Student: The target is the Nudix hydrolase domain of the NAD-capped RNA hydrolase NudC from Vibrio atlanticus.

Target sequence: PRIFPCIIVAVRNDNKILLAQHPRHKTGMYTVIAGFLEVGETLEQCVAREVKEETGIDVSNIRYFGSQPWAFPSSMMMAFLADYAGGTLKPDYSELSDAQWFDVTSLPDVAPVGTIARQLIENT

Starting minibinder: NNHRSKVSKEMREILSFMIYMNIMFVKKVIKRILKNGGKPSKEDREMLEMLFRSIARLKALRDQ

In silico complex, binder last:
């Protein structure tokens, strides 16, 4: 079967984490940034590209956290941590309804326990 | 869900999140197609087919 690699990344800026919200989510859930690997890039380049495209944020210190094969059967989610390295938050409203830095002690509604997205949030 | 469900509330939440992520990926592929003139490549079509299949299977698992 064909697997399409994708990334999911938690970006930290001190005590804050970058989270985004998509328009069709009724609860207003925020999650970490995700996207598909494109031709000609490494996974780390994909992380940087997706974060920059969706939020305007530059990242550094991109490091592998783990993977989740639950994206069945079409993708493998490869999870990363990254640090804020510059840029001003400018959400891409063609994809997102919002993106914000959230204090890790005052998180909005986020991914459920048991998901790699939640593990990323808990380990940033 | 009814009391005969074989899937826990926690697992249903996880499956619902996975469905949400797959739908988000569908939207990303569609946006790429539109940016490239509205004609899906072979890769685009394959990705969409696999994502829809994934969504259908995840829903079946959640709803069993």
């Amino acid at each position: 079967p064909r697997i399409f690699p994708c990334i999911i990344v938690a970006v930290r800026n001190d005590n804050k984490i970058l989270l985004a919200q998509h328009p069709r989510h009724k609860t207003g859930m925020y999650t970490v940034i995700a996207g598909f690997l494109e031709v000609g890039e490494t996974l780390e380049q994909c992380v940087a590209r997706e974060v920059k495209e969706e939020t305007g944020i530059d990242v550094s210190n991109i490091r592998y956290f783990g993977s989740q094969p639950w994206a069945f059967p079409s993708s493998m989610m490869m999870a990363f941590l990254a640090d804020y390295a510059g840029g001003t938050l400018k959400p891409d409203y063609s994809e997102l309804s919002d993106a914000q830095w959230f204090d890790v002690t005052s998180l909005p509604d986020v991914a459920p326990v048991g998901t790699i997205a939640r593990q990323l949030i808990e380990n940033t | 869900n009814n009391h005969r469900s074989k899937v826990s509330k926690e697992m249903r939440e996880i499956l619902s999140f996975m469905i949400y992520m797959n739908i988000m990926f569908v939207k990303k592929v569609i946006k790429r197609i539109l940016k490239n003139g509205g004609k899906p490549s072979k890769e685009d079509r394959e990705m969409l087919e696999m994502l829809f299949r994934s969504i259908a299977r995840l829903k079946a698992l959640r709803d069993q």

All structures here, and all effects of mutations on binding, are computed rather than measured.

The first step makes I14L and M47F in the binder. What happens?

Tutor: I14, in helix 1, rests against target W70, G114 and T115, and M47, in helix 2, against target F4 and F36. The pair is predicted to bind worse, though with some doubt, so the starting design remains the parent. F47 keeps the same partners, but L14 only grazes target P112 and T115, suggesting that leucine's branching fits less well.

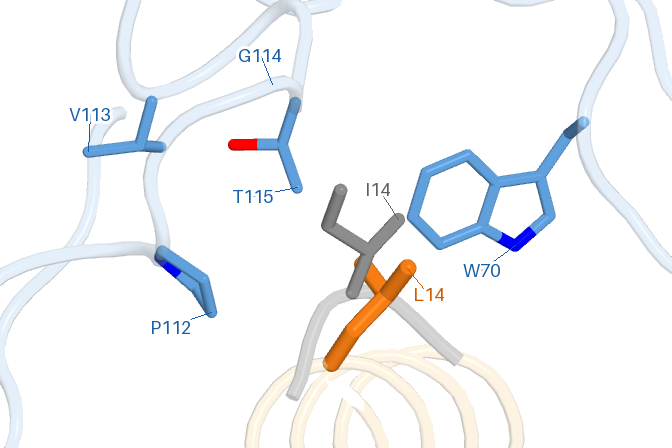
I14L beside target W70, P112, G114 and T115, with the old side chain gray, the new one orange and target residues blue. Each close-up shows one of several predicted models, with close polar atoms joined by dashes; the discussion ignores those that don't recur across predictions.

Student: What about M18W with K31R?

Tutor: M18 touches target W70, while K31 forms salt bridges to target D92 and E95 and a hydrogen bond to S94. Predicted binding is about the same, and the parent stays. W18 spreads over target Q68, W70 and M77, and R31 holds target S94 and E95. The wider contact brings no evident net gain.

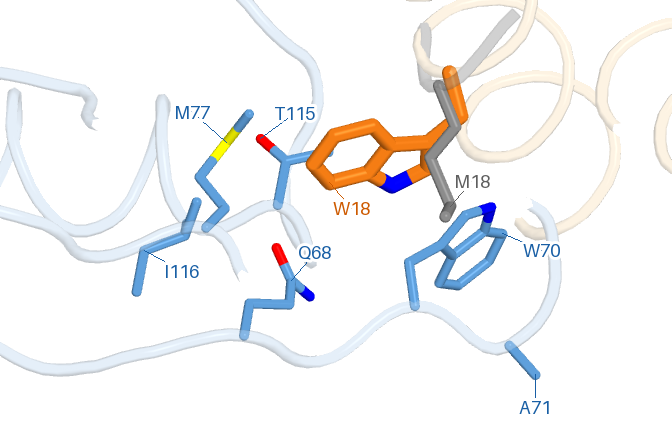
M18W with target Q68, W70 and M77.

Student: And F17Y, M18K and Y20A together?

Tutor: F17 sits among target M29, A111, P112, T115 and A117. M18 meets target W70, and Y20 target H22 and H25. This design is predicted to bind better and becomes the parent. Y17 keeps its pocket, adds target H25 and W70, and hydrogen-bonds to target T31. K18 bonds to the target's W70 backbone, and A20 retains only target H25. The new hydrogen bonds may help, but no mutation is tested alone.

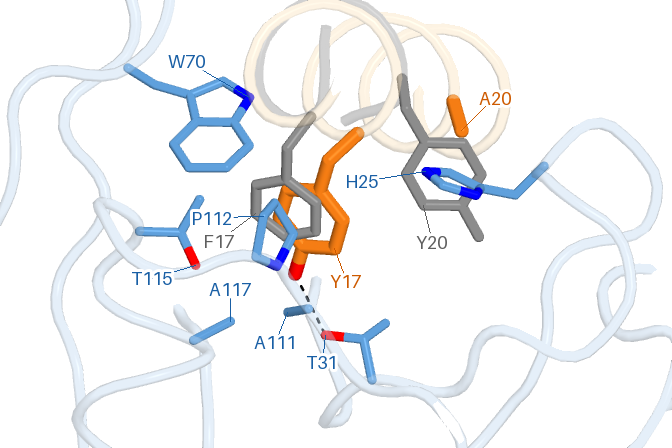
F17Y and Y20A with target H25, T31, W70 and P112.

Student: What do R32K and M47L do?

Tutor: R32 leans on target F36, and M47 on target F4 and F36. The result is slightly more likely to bind, by the model, and both carry forward. L47 keeps both aromatic partners, while K32 lies against target E38, plausibly a good neighbour for a positive charge.

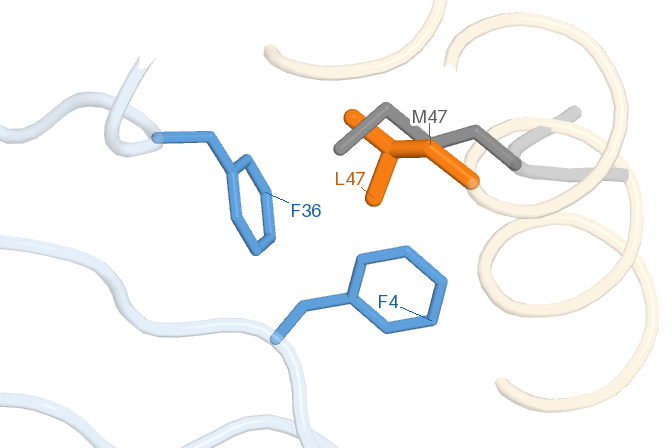
M47L with target F4 and F36.

Student: How about M24A, K27R, S54D and L58W?

Tutor: M24 contacts target H22, and K27 lies near the like charge of target R24. S54 touches target P73, and L58 just brushes target A71 and F72. The combination is predicted to bind better, giving a new parent. A24 still meets target H22, R27 bonds to the target's S94 backbone, D54 touches target A71, and W58 covers target W70 and A71. Which mutation matters is unresolved.

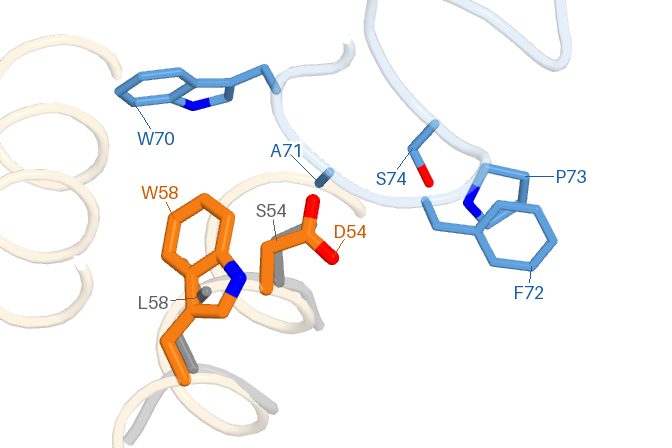
S54D and L58W along target W70 to S74.

Student: What comes of V29Q, E46D and K59R?

Tutor: V29 and K59 have no lasting target contact, and E46 only skims target F4. The variant is about as likely to bind, by the model, so the parent stands. Q29 and R59 remain unengaged, and D46 hardly reaches target P1 and F4, which probably explains the indifference.

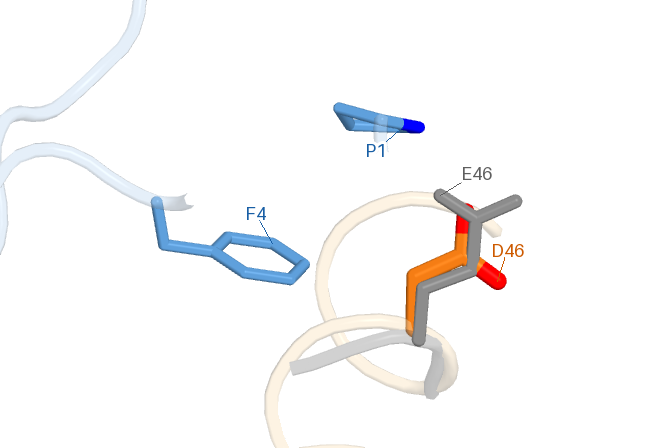
E46D with target P1 and F4.

Student: And N22Y with K31R?

Tutor: N22 hydrogen-bonds to target W70, and K31 engages target D92, S94 and E95. By the model, this pair is more likely to bind, and both join the parent. Y22 lies against target W70 and bonds to target S75, while R31 keeps target S94 and E95. K31R brought no gain alongside M18W, so tyrosine's combination of ring and hydroxyl seems the likelier contributor, though it is not isolated.

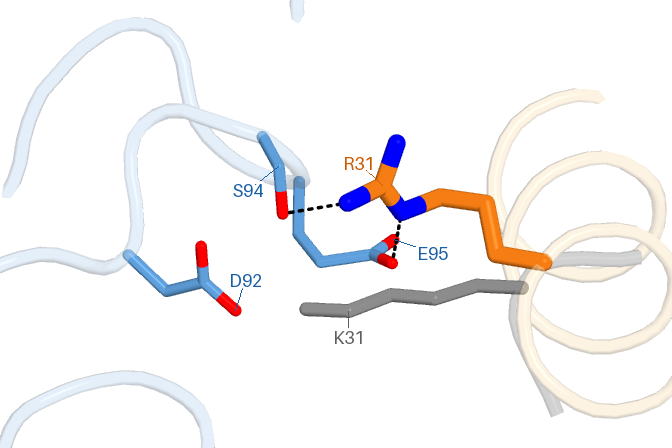
K31R with target D92, S94 and E95.

Student: The next step combines M21E, M50L, L51Y and R57Y. How does it fare?

Tutor: M21 touches target H25 and W70, and M50 target F4, F36 and S74. L51 meets target F36, and R57 target F72. This design is predicted to bind far worse and is dropped. E21 bonds to target H25 but brings a charge beside W70, and L50 loses both target phenylalanines. Y51 adds a bond to target S75, and Y57 stays on target F72. Burying a carboxylate and losing hydrophobic contact are both plausible costs.

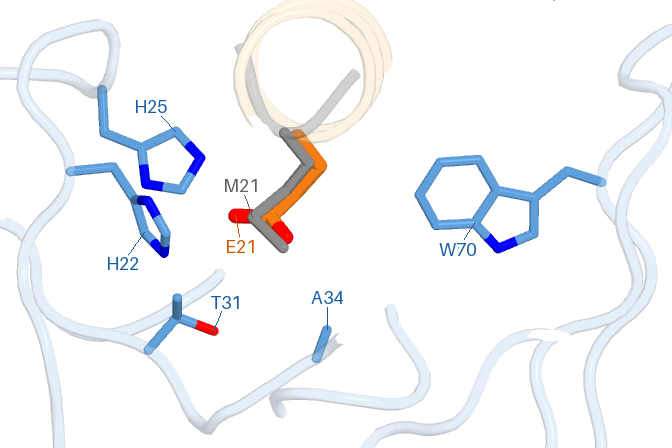
M21E with target H25, T31 and W70.

Student: What about A24M, E49A and W58L?

Tutor: A24 touches target H22, and E49 has no steady partner. W58 covers target W70, A71 and F72, bonding to the A71 backbone. Predicted binding hardly changes, and the parent is kept. M24 adds target P23, A49 stays free, and L58 retains only target F72. Either the tryptophan is dispensable or the mutations offset each other.

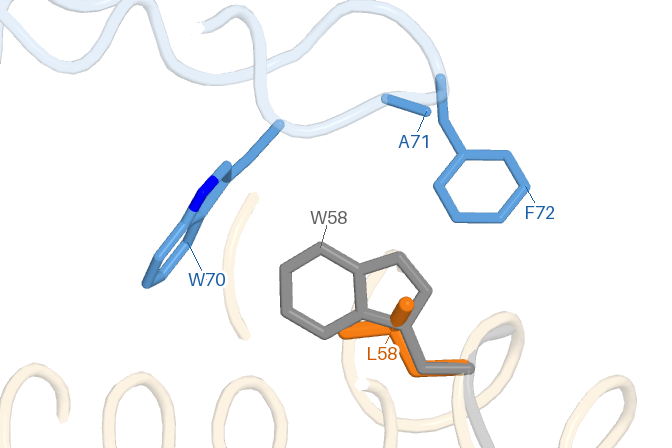
W58L with target W70, A71 and F72.

Student: And K18L with W58F?

Tutor: K18 rests on target W70, and W58 spans target W70 to F72. The pair is predicted to bind about equally well and is not adopted. L18 still meets target W70, while F58 keeps only target A71. Neither lysine's charge nor tryptophan's hydrogen bond appears essential.

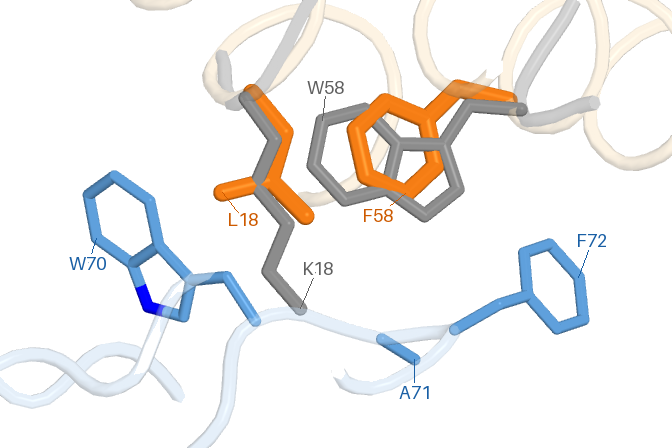
W58F and K18L with target W70, A71 and F72.

Student: What follows from M11E, Y17F, E49A and R57I?

Tutor: M11 and E49 lack stable target contacts, and R57 touches target F72. Y17 fills its pocket and bonds to target T31 and H25. The variant is less likely to bind, by the model, so the parent stays. E11 and A49 remain free, and I57 keeps target F72. F17 preserves most of the packing but loses both hydrogen bonds, making the missing hydroxyl a reasonable suspect.

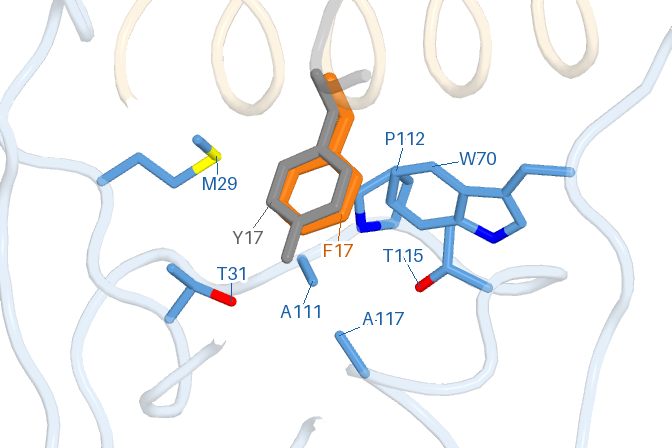
Y17F with target M29, T31, W70 and P112.

Student: How do A20Y and W58L turn out?

Tutor: A20 touches target R24 and H25, and W58 lies along target W70 to F72. These reversions are predicted to bind slightly better, and both enter the parent. Y20 contacts target H22, H25 and M29, bonding to the backbones of H22 and M29, while L58 keeps target F72. W58L was part of a neutral step before, so the tyrosine's added contacts may account for the gain.

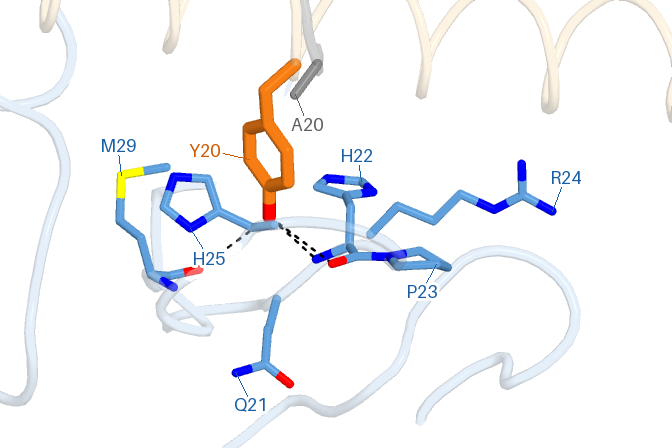
A20Y with target H22, H25 and M29.

Student: What about F25I and D54L?

Tutor: F25 nestles against target C6, A34 and F36, and D54 hydrogen-bonds to target S74. By the model, this design is far less likely to bind, and it is set aside. I25 reaches only target F36, and L54 trades the hydrogen bond for contact with target P73. An underfilled hydrophobic site, the lost bond or both could be responsible.

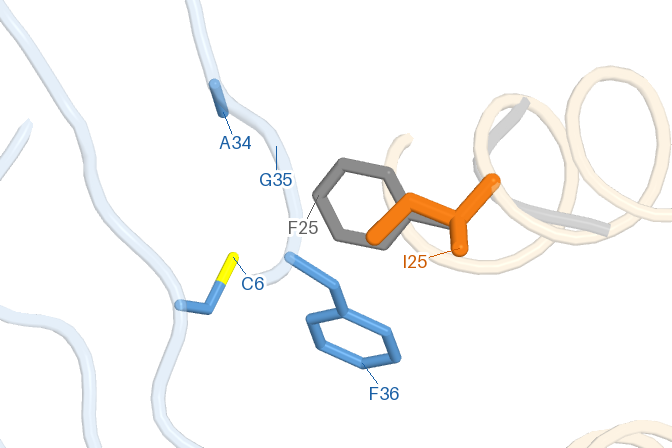
F25I with target C6, A34, G35 and F36.

Student: And R31T with M50N?

Tutor: R31 bonds to the target's S94 backbone and forms a salt bridge with its E95. M50 lies against target F4, F36 and S74. The pair is predicted to bind worse, leaving the parent in place. T31 scarcely reaches target E95, and N50 bonds to target R2 and S74 but loses F36. The new polar contacts apparently cannot replace the salt bridge and hydrophobic cover.

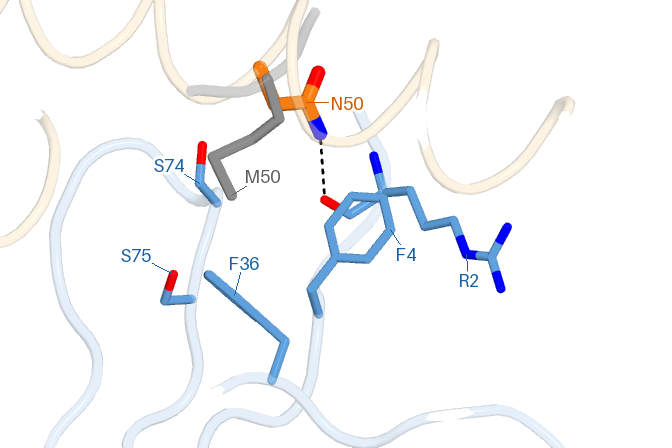
M50N with target R2, F4, F36 and S74.

Student: What do Y17F and Y20E do?

Tutor: Y17 bonds to target T31, and Y20 to the backbones of target H22 and M29. The result is less likely to bind, by the model, and is not kept. Those bonds all vanish, although F17 stays in the pocket and E20 gains a salt bridge to target R24. Both steps containing Y17F lose ground, which supports a role for its hydroxyl without proving one.

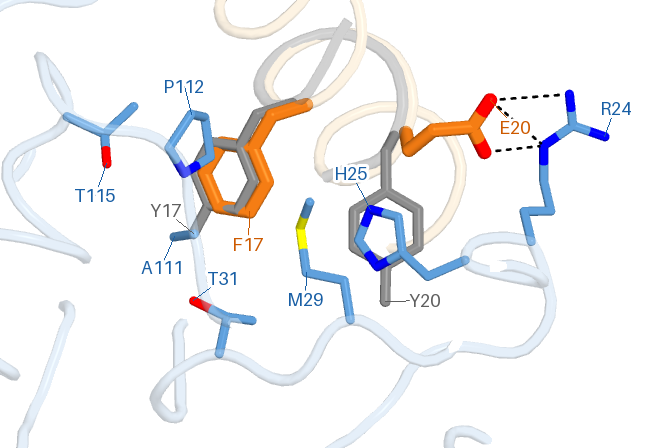
Y17F and Y20E with target R24, H25, M29 and T31.

Student: How about K18I and K28H?

Tutor: K18 touches target W70, while K28 forms salt bridges with target E50, E53 and E54 and touches E95. The variant is predicted to bind about as well, so the parent stays. I18 keeps target W70, and H28 retains only target E95. The contacts do not explain why losing the salt bridges costs so little.

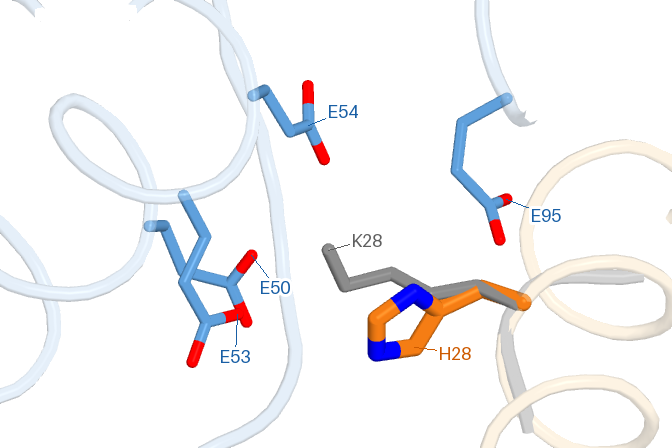
K28H with target E50, E53, E54 and E95.

Student: Which design is best overall?

Tutor: The parent produced by A20Y and W58L, which is predicted to bind far better than the start, with a confidently modelled interface. It carries F17Y, M18K, N22Y, M24A, K27R, K31R, R32K, M47L and S54D.

Final sequence: NNHRSKVSKEMREILSYKIYMYIAFVRKVIRKILKNGGKPSKEDRELLEMLFRDIARLKALRDQ

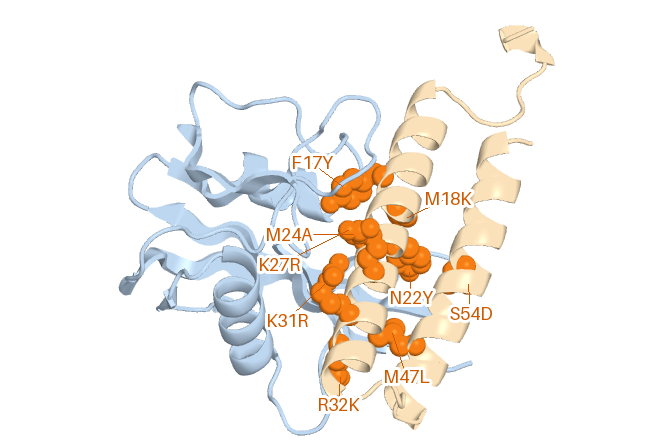
The final complex, with the target pale blue, the binder pale orange and side chains that differ from the start as orange spheres.

Student: So what does this target want from a binder?

Tutor: On helix 1, the predictions favor rings that both pack and hydrogen-bond: Y17 reaching target T31, Y20 at the backbones of target H22 and M29, and Y22 by target W70 and S75. They also favor hydrophobic cover, with M21 on target W70, and F25, L47, M50 and L51 around target F36. At the polar contacts, they favor a long positive side chain at binder position 31 for target E95, and a hydrogen-bond acceptor at 54 for target S74. Binder positions 18, 24, 28 and 58 appear more tolerant.

The predictions disfavor designs that remove the hydroxyl at binder position 17, put an acid at 20 or 21, shrink 25 or 31, replace methionine at 50, or put leucine at 54 and perhaps 14. Because these mutations come in groups, each individual preference remains an inference.